What does the binder cover on this target? The target is a protein N-acetyltransferase of the RimJ/RimL family from Psychrobacillus, and the binder is a nanobody. The surface it covers is mixed: helices carrying both acidic and basic side chains, next to a strand patch with greasy, aromatic and acidic residues, and a few loops at the edges.

Target sequence: MEFTSQRLIFRLYEQGDMDFLYSMLSDSQMMKYIGNGNTRNREESHAFLERIQSHYKKNGEYGLKLLIRKKDGVPVGHAGIIPQQIDGEDELEIGYWIAKEFWGNGYAIEAASALLNRGIEQLGLTRLISLIQPENTRSILIANKNGMHLEKEVILKGKEVSVYTYQKK

Starting nanobody: QVQLQESGGGLVQAGGSLRLSCAASAAISDFFYVGWYRQAPGKERAAAAAALYDGRTYAADSVKGRFTISRDNAKNTVYLQMNSLKPEDTAVYYCAALDWNYRSGFYWGQGTQVTVSS

Co-folded model of the target and the binder:
Amino acid sequence: MEFTSQRLIFRLYEQGDMDFLYSMLSDSQMMKYIGNGNTRNREESHAFLERIQSHYKKNGEYGLKLLIRKKDGVPVGHAGIIPQQIDGEDELEIGYWIAKEFWGNGYAIEAASALLNRGIEQLGLTRLISLIQPENTRSILIANKNGMHLEKEVILKGKEVSVYTYQKK
Amino acid sequence: QVQLQESGGGLVQAGGSLRLSCAASAAISDFFYVGWYRQAPGKERAAAAAALYDGRTYAADSVKGRFTISRDNAKNTVYLQMNSLKPEDTAVYYCAALDWNYRSGFYWGQGTQVTVSS
């Protein structure tokens, strides 16, 4: 399911995007705050792309989307509204990752804000979360700028994670 | 945390067969992907065979027709049947799994040595 922000197009991953996905998953700085921080080789990245595409079969509004810059068609990252289960409860997470050569251009906050607005205003959602490792101060700042608040700490796949929440009143 | 434990490795003559087993601490029916990777001396770890959640399987060209992956969901165990073994199949074999959570990476076993003598 395709939608846009001011500078970005959110589109579905396709098999032709494998080189870009691999560039993200093989970069240790990009992976630093994801799970255990391990990078992925090319064969592992193929399995991840298949998993991403398989998620679309369940609901095309959810899952990880490729971020394409409108002005030149260049992929700059990926982001999405992603189903999660936290403490036995179903949740919807805003996740965003910008490739490091595009950091400092406000793309992360733009993507996060666009996902929040889409979920709340267009999809009728009343609650969205962000899952942020406590050391990831940039992501915490983005969550705060979007009006999200720290709700609790949890252990997710062996890693301490802060749950930031937006609740529509 | 998912734990994977391999067994069934050993020494075998060329032309022989082995069956590797991988026991999982969680239901294997919940995984998106289960598979076997191998690392020969001096080489990078590479996929040998895999099975996806929907029944699709694949095998590396070097083992097609000789290696067969299967599951036993009741025992939470993944098997690799290796037939017509060749000395170039000598490697440490690792069980691997990937769950549906997009934040999860691969879970890896500790590895089991397979040595094929000529």
């Amino acid at each position: 399911m395709e939608f846009t922000s001011q500078r970005l197009i959110f589109r579905l991953y396709e098999q032709g995007d494998m080189d870009f996905l691999y560039s993200m998953l093989s970069d240790s700085q990009m992976m630093k705050y994801i799970g255990n921080g391990n990078t992925r080789n090319r064969e592992e990245s193929h399995a991840f792309l298949e998993r991403i595409q398989s998620h679309y079969k369940k609901n095309g509004e959810y899952g990880l989307k490729l971020l394409i810059r409108k002005k030149d068609g260049v992929p700059v990252g990926h982001a999405g509204i992603i189903p999660q289960q936290i403490d036995g409860e179903d949740e919807l997470e805003i996740g965003y990752w910008i490739a490091k050569e595009f950091w400092g251009n406000g793309y992360a906050i733009e993507a996060a804000s666009a996902l929040l607005n889409r979920g709340i205003e267009q999809l009728g959602l009343t609650r969205l979360i962000s899952l942020i490792q406590p050391e990831n101060t940039r992501s915490i700042l983005i969550a705060n700028k979007n009006g999200m608040h720290l709700e609790k700490e949890v252990i997710l796949k062996g890693k301490e994670v802060s749950v930031y929440t937006y609740q529509k009143k | 945390q998912v734990q994977l434990q391999e067994s069934g490795g050993g020494l075998v003559q060329a032309g022989g067969s082995l069956r590797l087993s991988c026991a999982a601490s969680a239901a294997i029916s919940d995984f998106f992907y289960v598979g076997w990777y191998r690392q020969a001396p001096g080489k990078e770890r590479a996929a040998a065979a895999a099975a996806l959640y929907d029944g699709r399987t694949y095998a590396a060209d070097s083992v097609k027709g000789r290696f067969t992956i299967s599951r036993d969901n009741a025992k939470n165990t993944v098997y690799l049947q290796m037939n017509s073994l060749k000395p170039e199949d000598t490697a440490v074999y690792y069980c691997a799994a990937l769950d549906w959570n997009y934040r999860s990476g691969f879970y890896w076993g500790q590895g089991t040595q397979v040595t094929v003598s000529s």

Residues are numbered straight along each chain as shown, not by an antibody scheme. Every structure and every effect on binding described here comes from a model that predicts the complex and judges its interface; none of it is measured.

Where does the starting nanobody sit? Its third loop does most of the work. Trp100 lies on the target's Ser54, His55 and Lys58, Asp99 pairs with Lys157, and Tyr102 and Arg103 reach the strand patch around Glu93. Phe106 rests on the helix at Glu44, Ala47 and Phe48. From the first two loops, Phe32, Leu52 and Arg56 meet the target's Glu50.

How do the trials work? Each one makes its edits on the parent, the best design so far, and an edit is carried forward only if the new design is predicted to bind better.

Could you check whether Leu52→Tyr/Arg103→Tyr/Ser104→Asp gives the target a stronger partner than the parent? Yes, a stronger partner, by prediction, so all three edits are carried forward. Arg103 has a salt bridge with the target's Glu93 and touches Leu131. Tyr103 gives those up, but packs on Ile82, Glu93 and Trp97, hydrogen-bonds to Glu93, and bonds to Arg40 through its backbone. Asp104 keeps the backbone bond to Arg51 and adds a salt bridge with Lys157. Tyr52 stays on Glu50, as Leu52 did. A likely reason is that an aromatic ring suits the strand patch and an acid suits Lys157, though the trial doesn't separate the three.

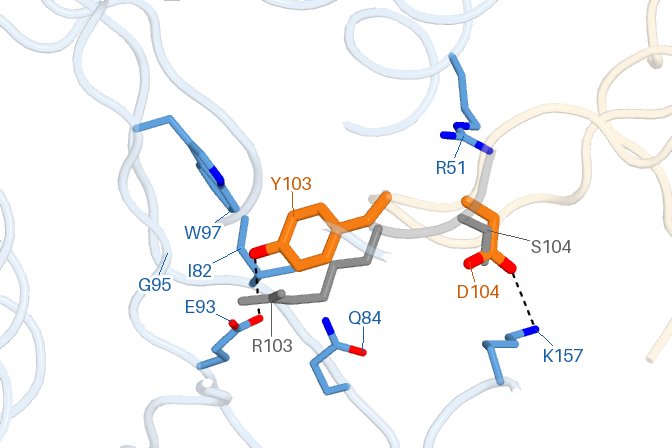
Arg103→Tyr and Ser104→Asp, with the old side chains in gray, the new ones in orange and the target's residues, among them Glu93, Trp97 and Lys157, in blue. Dashes in these pictures mark polar contacts in a single prediction; some don't hold up in repeat predictions, and the text doesn't count them.

Hey, Tyr58→Ser/Asn101→Ser: good idea or bad idea for binding? Bad idea; predicted binding drops a long way, and the parent stays. Tyr58, in the second loop, only grazes the target's Glu43, and Ser58 has no steady contact at all. Residue 101 keeps its backbone bond to Arg51 either way. The visible losses are elsewhere: Trp100 loses its backbone bond to His55, and Tyr102 trades Gly63 and Pro83 for Leu64. These shifts look small beside so large a drop, so the contacts don't fully explain it.

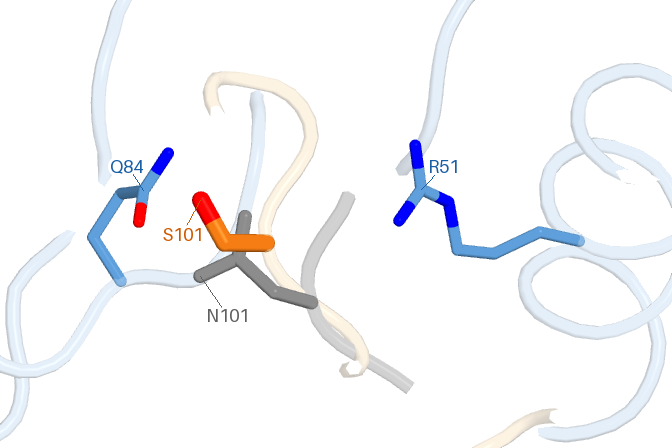
Asn101→Ser beside the target's Arg51 and Gln84.

In what direction, if any, would Tyr58→Asn/Trp100→Ser/Asp104→Gln move binding to the target? Sharply downward, the model predicts, so none of it is kept. In the parent, Trp100 covers the target's Ser54, His55 and Lys58, and Asp104 pairs with Lys157. The model can no longer place the edited binder reliably, so its new contacts can't be read. Serine is far smaller than tryptophan, and glutamine has no charge to offer Lys157; either loss may matter, and the trial can't say which weighs more.

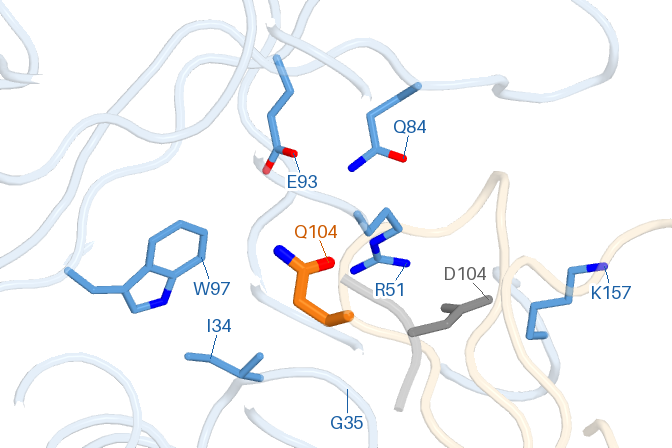
Asp104→Gln, with the target's Arg51, Glu93 and Lys157 among the residues drawn.

Does Tyr103→Met/Phe106→Tyr give the target a stronger partner than the parent? No, a much weaker one, by prediction, and the parent is unchanged. Tyr103 packs on the target's Ile82, Glu93 and Trp97 and hydrogen-bonds to Glu93, while Phe106 lies on Glu44 and Ala47. With both edits in place, the predicted complex is too uncertain to show what replaces those contacts. Methionine is greasy but has no hydroxyl for Glu93, which may be part of the cost. The share owed to Phe106→Tyr is unknown.

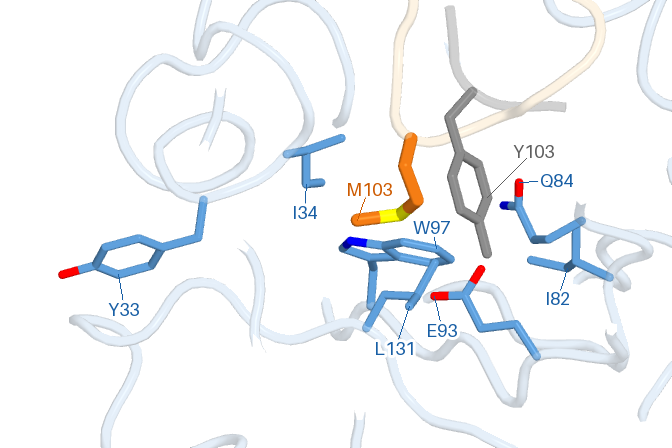
Tyr103→Met near the target's Ile82, Glu93, Trp97 and Leu131.

Hey, Leu98→Met/Tyr102→Lys: good idea or bad idea? Bad idea; binding is predicted to fall heavily, and both edits are dropped. Leu98 packs on the target's Ala47 and Arg51. Tyr102 packs on His55, Gly63, Ile82 and Pro83, and its backbone bonds to Arg51. The edited design has no trustworthy placement. Leucine to methionine is a mild swap of one greasy side chain for another, whereas lysine brings a charge to a spot where an aromatic ring was packing. The second change is the likelier culprit, though this trial alone can't settle it.

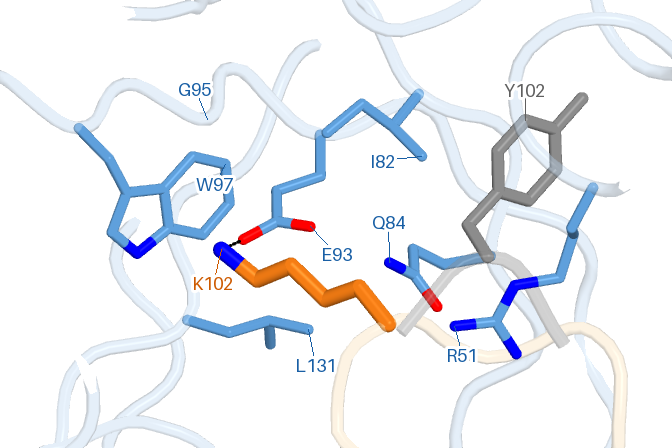
Tyr102→Lys, with the target's Arg51, Ile82, Glu93 and Trp97 among the residues drawn.

Which way would Phe32→Arg/Tyr103→Ala move binding? Downward, and by a lot, according to the prediction; the parent stands. Phe32, in the first loop, packs on the target's Glu50 and Arg51. Tyr103 fills the strand patch and bonds to Glu93. The model finds no dependable pose for the pair of edits. Alanine is too small to replace what the tyrosine ring covers, which is a plausible reason for at least some of the drop. Arginine could in principle attract Glu50 but would repel Arg51, and its own effect isn't isolated.

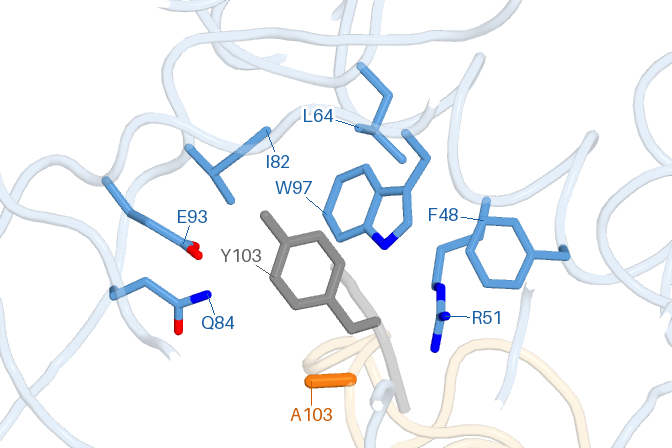
Tyr103→Ala, the variant laid onto the earlier design's pose, near the target's Leu64, Ile82, Glu93 and Trp97.

Could Leu98→Met/Asn101→Ser make a stronger partner than the parent? Yes, a stronger one, the model predicts, and both edits are carried forward. Met98 keeps Leu98's packing on the target's Ala47 and Arg51 and adds Phe48. Ser101 keeps the backbone bond to Arg51 and adds a hydrogen bond to it from the side chain. Asp104 now also packs on Lys157. Methionine's longer, flexible side chain may explain the extra reach. Each edit also sits in an earlier design that fared much worse, which shifts suspicion there toward the partners, Tyr58→Ser and Tyr102→Lys.

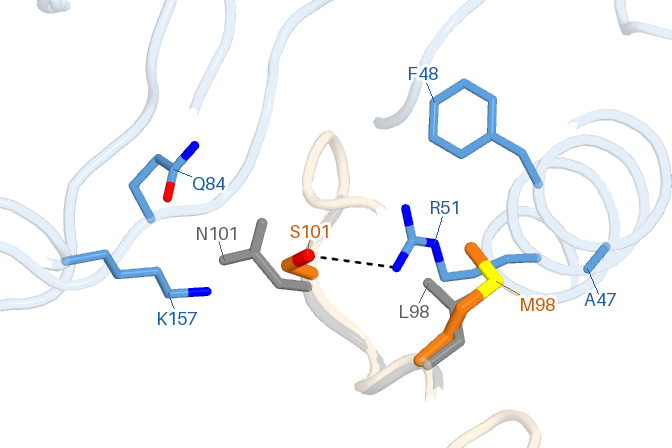
Leu98→Met and Asn101→Ser, with the target's Ala47, Phe48 and Arg51 among the residues drawn.

Hey, how about Tyr52→Asn/Ser101→Gly: good or bad for binding? Bad; predicted affinity drops steeply, and the parent is kept. Tyr52 packs on the target's Glu50, and Ser101 bonds to Arg51 through both backbone and side chain. The new complex isn't predicted with any confidence. Glycine has no side chain, so the side-chain bond to Arg51 can't survive, and asparagine has no ring to lay on Glu50. Which loss counts for more stays open.

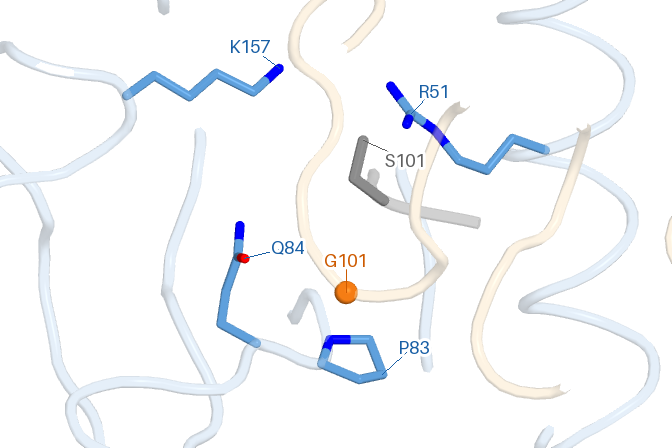
Ser101→Gly near the target's Arg51, Pro83, Gln84 and Lys157.

In what direction would Trp100→Glu/Tyr103→Trp move binding to the target? Strongly downward, by prediction, so the parent doesn't change. Here the new contacts are readable. Glu100 only brushes the target's Arg51, His55 and Lys58, where Trp100 packs firmly. Trp103 leaves Leu64, Ile82, Glu93 and Trp97 for Gly35, Leu131, Gln133, Leu156 and Val161, and its side-chain bond to Glu93 is gone. The bulkier ring probably doesn't fit tyrosine's place, but the two edits share the blame.

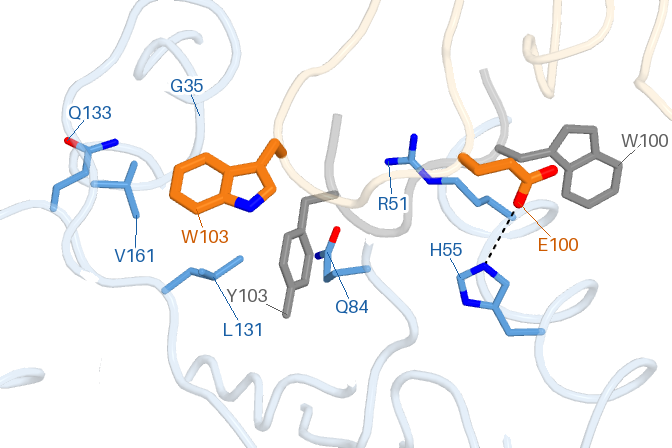
Tyr103→Trp and Trp100→Glu, with the target's Gly35, His55, Leu131 and Val161 among the residues drawn.

Is Tyr102→Thr/Asp104→Tyr a stronger partner for the target? No, a far weaker one, the model predicts, and neither edit is kept. Tyr102 packs on the target's His55, Gly63, Ile82 and Pro83; Asp104 has a salt bridge with Lys157. No new contacts can be trusted in the edited design. Threonine is much smaller than tyrosine, and Tyr104 lacks the negative charge that pairs with Lys157. Both losses fit the drop, and nothing here divides it between them.

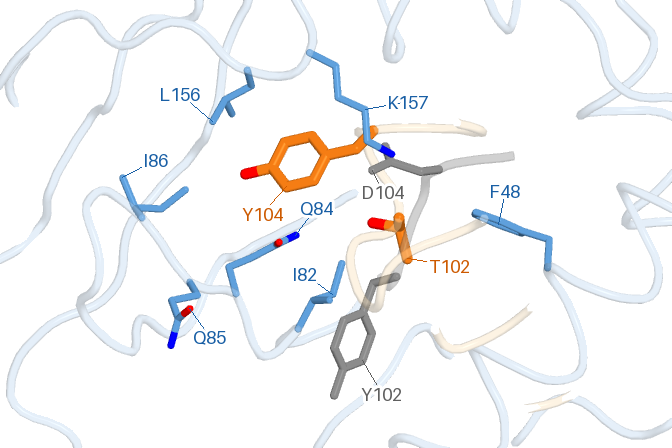
Tyr102→Thr and Asp104→Tyr, with the target's Phe48, Ile82 and Lys157 among the residues drawn.

Hey, Arg56→Lys/Gly105→Gln/Phe106→His: good idea or bad? Bad idea; binding is expected to drop severely, and the parent remains. Arg56 has a salt bridge with the target's Glu50, Gly105 lightly touches Arg40, and Phe106 packs on Glu44 and Ala47. The prediction for the edited binder is too unsure to read. Lysine keeps the positive charge, so the loss of charge can't be the explanation at 56. Histidine is more polar than phenylalanine and may suit Ala47 less well, but three edits at once leave the cause open.

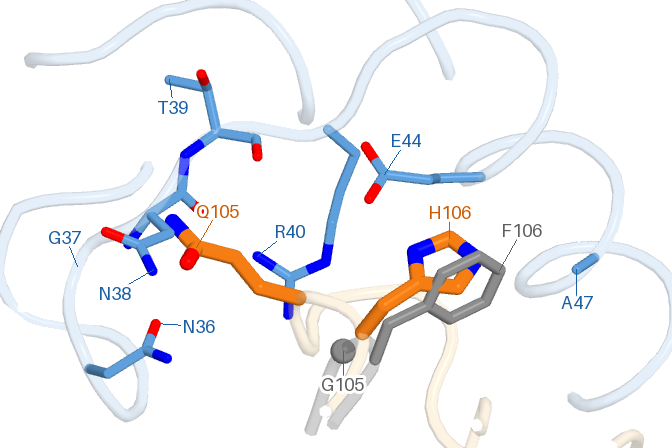
Phe106→His and Gly105→Gln, the variant laid onto the earlier design's pose, near the target's Arg40, Glu44 and Ala47.

Which way does Tyr103→Trp/Phe106→Asn push binding? Well downward, by prediction, and the parent holds its place. Tyr103 loses its setting among the target's Leu64, Ile82, Glu93 and Trp97, and Phe106 its packing on Glu44 and Ala47. What takes over is unclear, because the pose is unreliable. Asparagine is small and polar where a greasy ring was packing, a likely handicap. Tryptophan at 103 again comes with a large drop, and again with company.

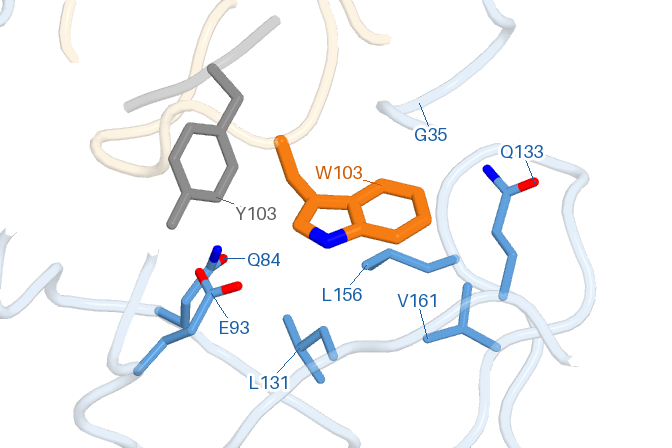
Tyr103→Trp, with the target's Gly35, Glu93, Leu131 and Val161 among the residues drawn.

Would Phe32→Asp/Asp99→Ile/Trp100→Gln give the target a stronger partner? No, a much weaker one in the prediction, and all three edits are left behind. Phe32 packs on the target's Glu50 and Arg51, Asp99 has salt bridges with Arg51 and Lys157, and Trp100 covers Ser54, His55 and Lys58. The model can't settle on a placement once these change. Isoleucine has no charge for the two basic residues, which probably hurts, but the other two edits also remove packing rings.

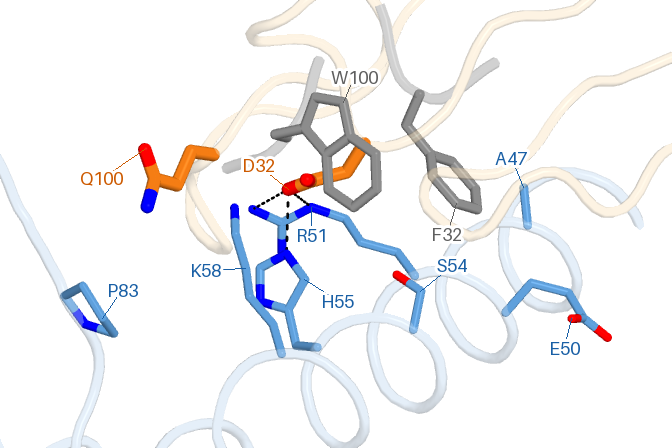
Phe32→Asp and Trp100→Gln, with the target's Glu50, Arg51, His55 and Lys58 among the residues drawn.

Hey, Asp99→Leu/Phe106→Tyr: good or bad for binding? Bad; the predicted loss is large, and the parent stays as it is. Asp99 pairs with the target's Arg51 and Lys157, and Phe106 packs on Glu44 and Ala47. No confident set of new contacts emerges. Leucine can't form those salt bridges, which is the simpler explanation. Tyrosine at 106 keeps the ring and adds a hydroxyl, and its effect remains unseparated.

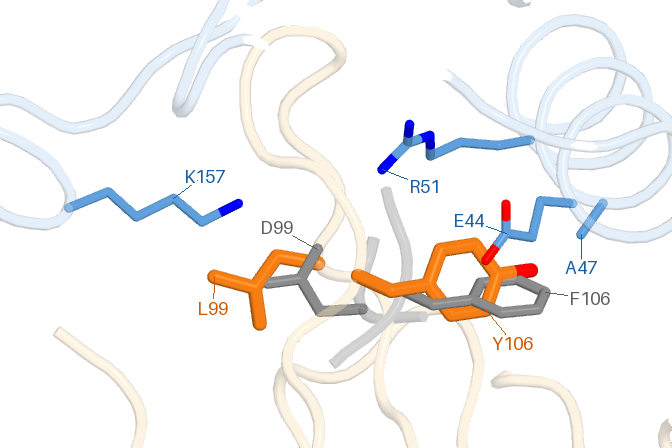
Phe106→Tyr and Asp99→Leu near the target's Glu44, Ala47, Arg51 and Lys157.

In what direction would Arg56→Leu/Tyr103→Thr move binding? Far downward, the model predicts, so the parent isn't replaced. Leu56 loses the salt bridge with the target's Glu50 and only skims Lys58. Thr103 keeps the backbone bond to Arg40 but none of Tyr103's side-chain contacts. Trp100 also loses Ser54 and its backbone bond to His55, and Tyr102 loses Pro83. A lost charge and a lost ring both fit the result.

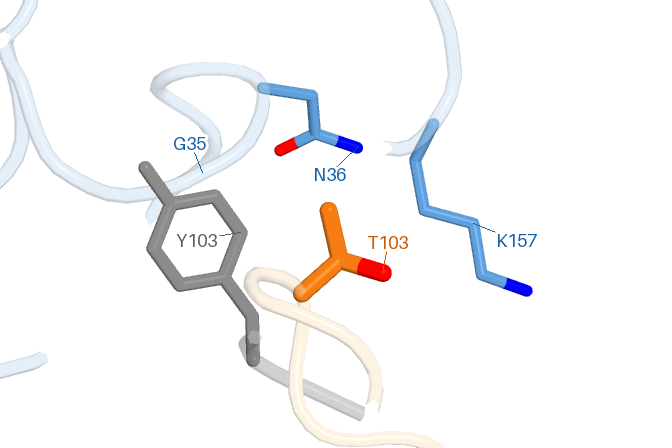
Tyr103→Thr, the old binder laid onto the new pose, near the target's Gly35, Asn36 and Lys157.

Which design comes out best? The one carrying Leu52→Tyr, Leu98→Met, Asn101→Ser, Arg103→Tyr and Ser104→Asp. It is predicted to bind far better than the starting nanobody, though whether it truly binds is unknown.

Best design: QVQLQESGGGLVQAGGSLRLSCAASAAISDFFYVGWYRQAPGKERAAAAAAYYDGRTYAADSVKGRFTISRDNAKNTVYLQMNSLKPEDTAVYYCAAMDWSYYDGFYWGQGTQVTVSS

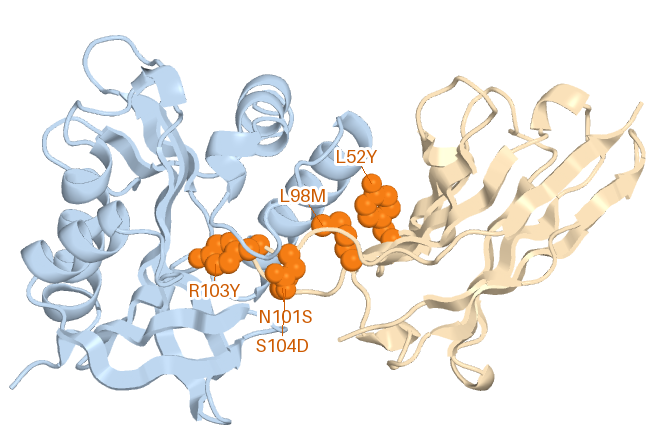
The whole final complex, with the target in pale blue, the binder in pale orange, and the side chains that differ from the start as orange spheres.

So what does this target want from a binder? The predictions favor a third loop that combines aromatic rings with acids. Tyrosine at 103 suits the strand patch of Leu64, Ile82, Glu93 and Trp97; methionine, alanine, threonine and tryptophan there all appear in much weaker designs. Trp100 over Ser54, His55 and Lys58, and Tyr102 over His55, Ile82 and Pro83, look worth keeping as large rings. Aspartates at 99 and 104 answer the basic Arg51 and Lys157, and designs with uncharged replacements fall far behind. Ser101 and Met98 serve Arg51 and the nearby helix well, as a pair.

Around that core, the predictions favor leaving Phe106 on Glu44 and Ala47, Phe32 and Tyr52 by Glu50, and Arg56 in its salt bridge with Glu50. Even Tyr58, with its faint contact, is absent from two much weaker designs. What to avoid is shrinking the rings, placing a charge where a ring packs, or removing the acids that face Arg51 and Lys157. One doubt runs through all of this: every trial changes at least two positions, so these are well-supported suspicions about single residues, not isolated effects.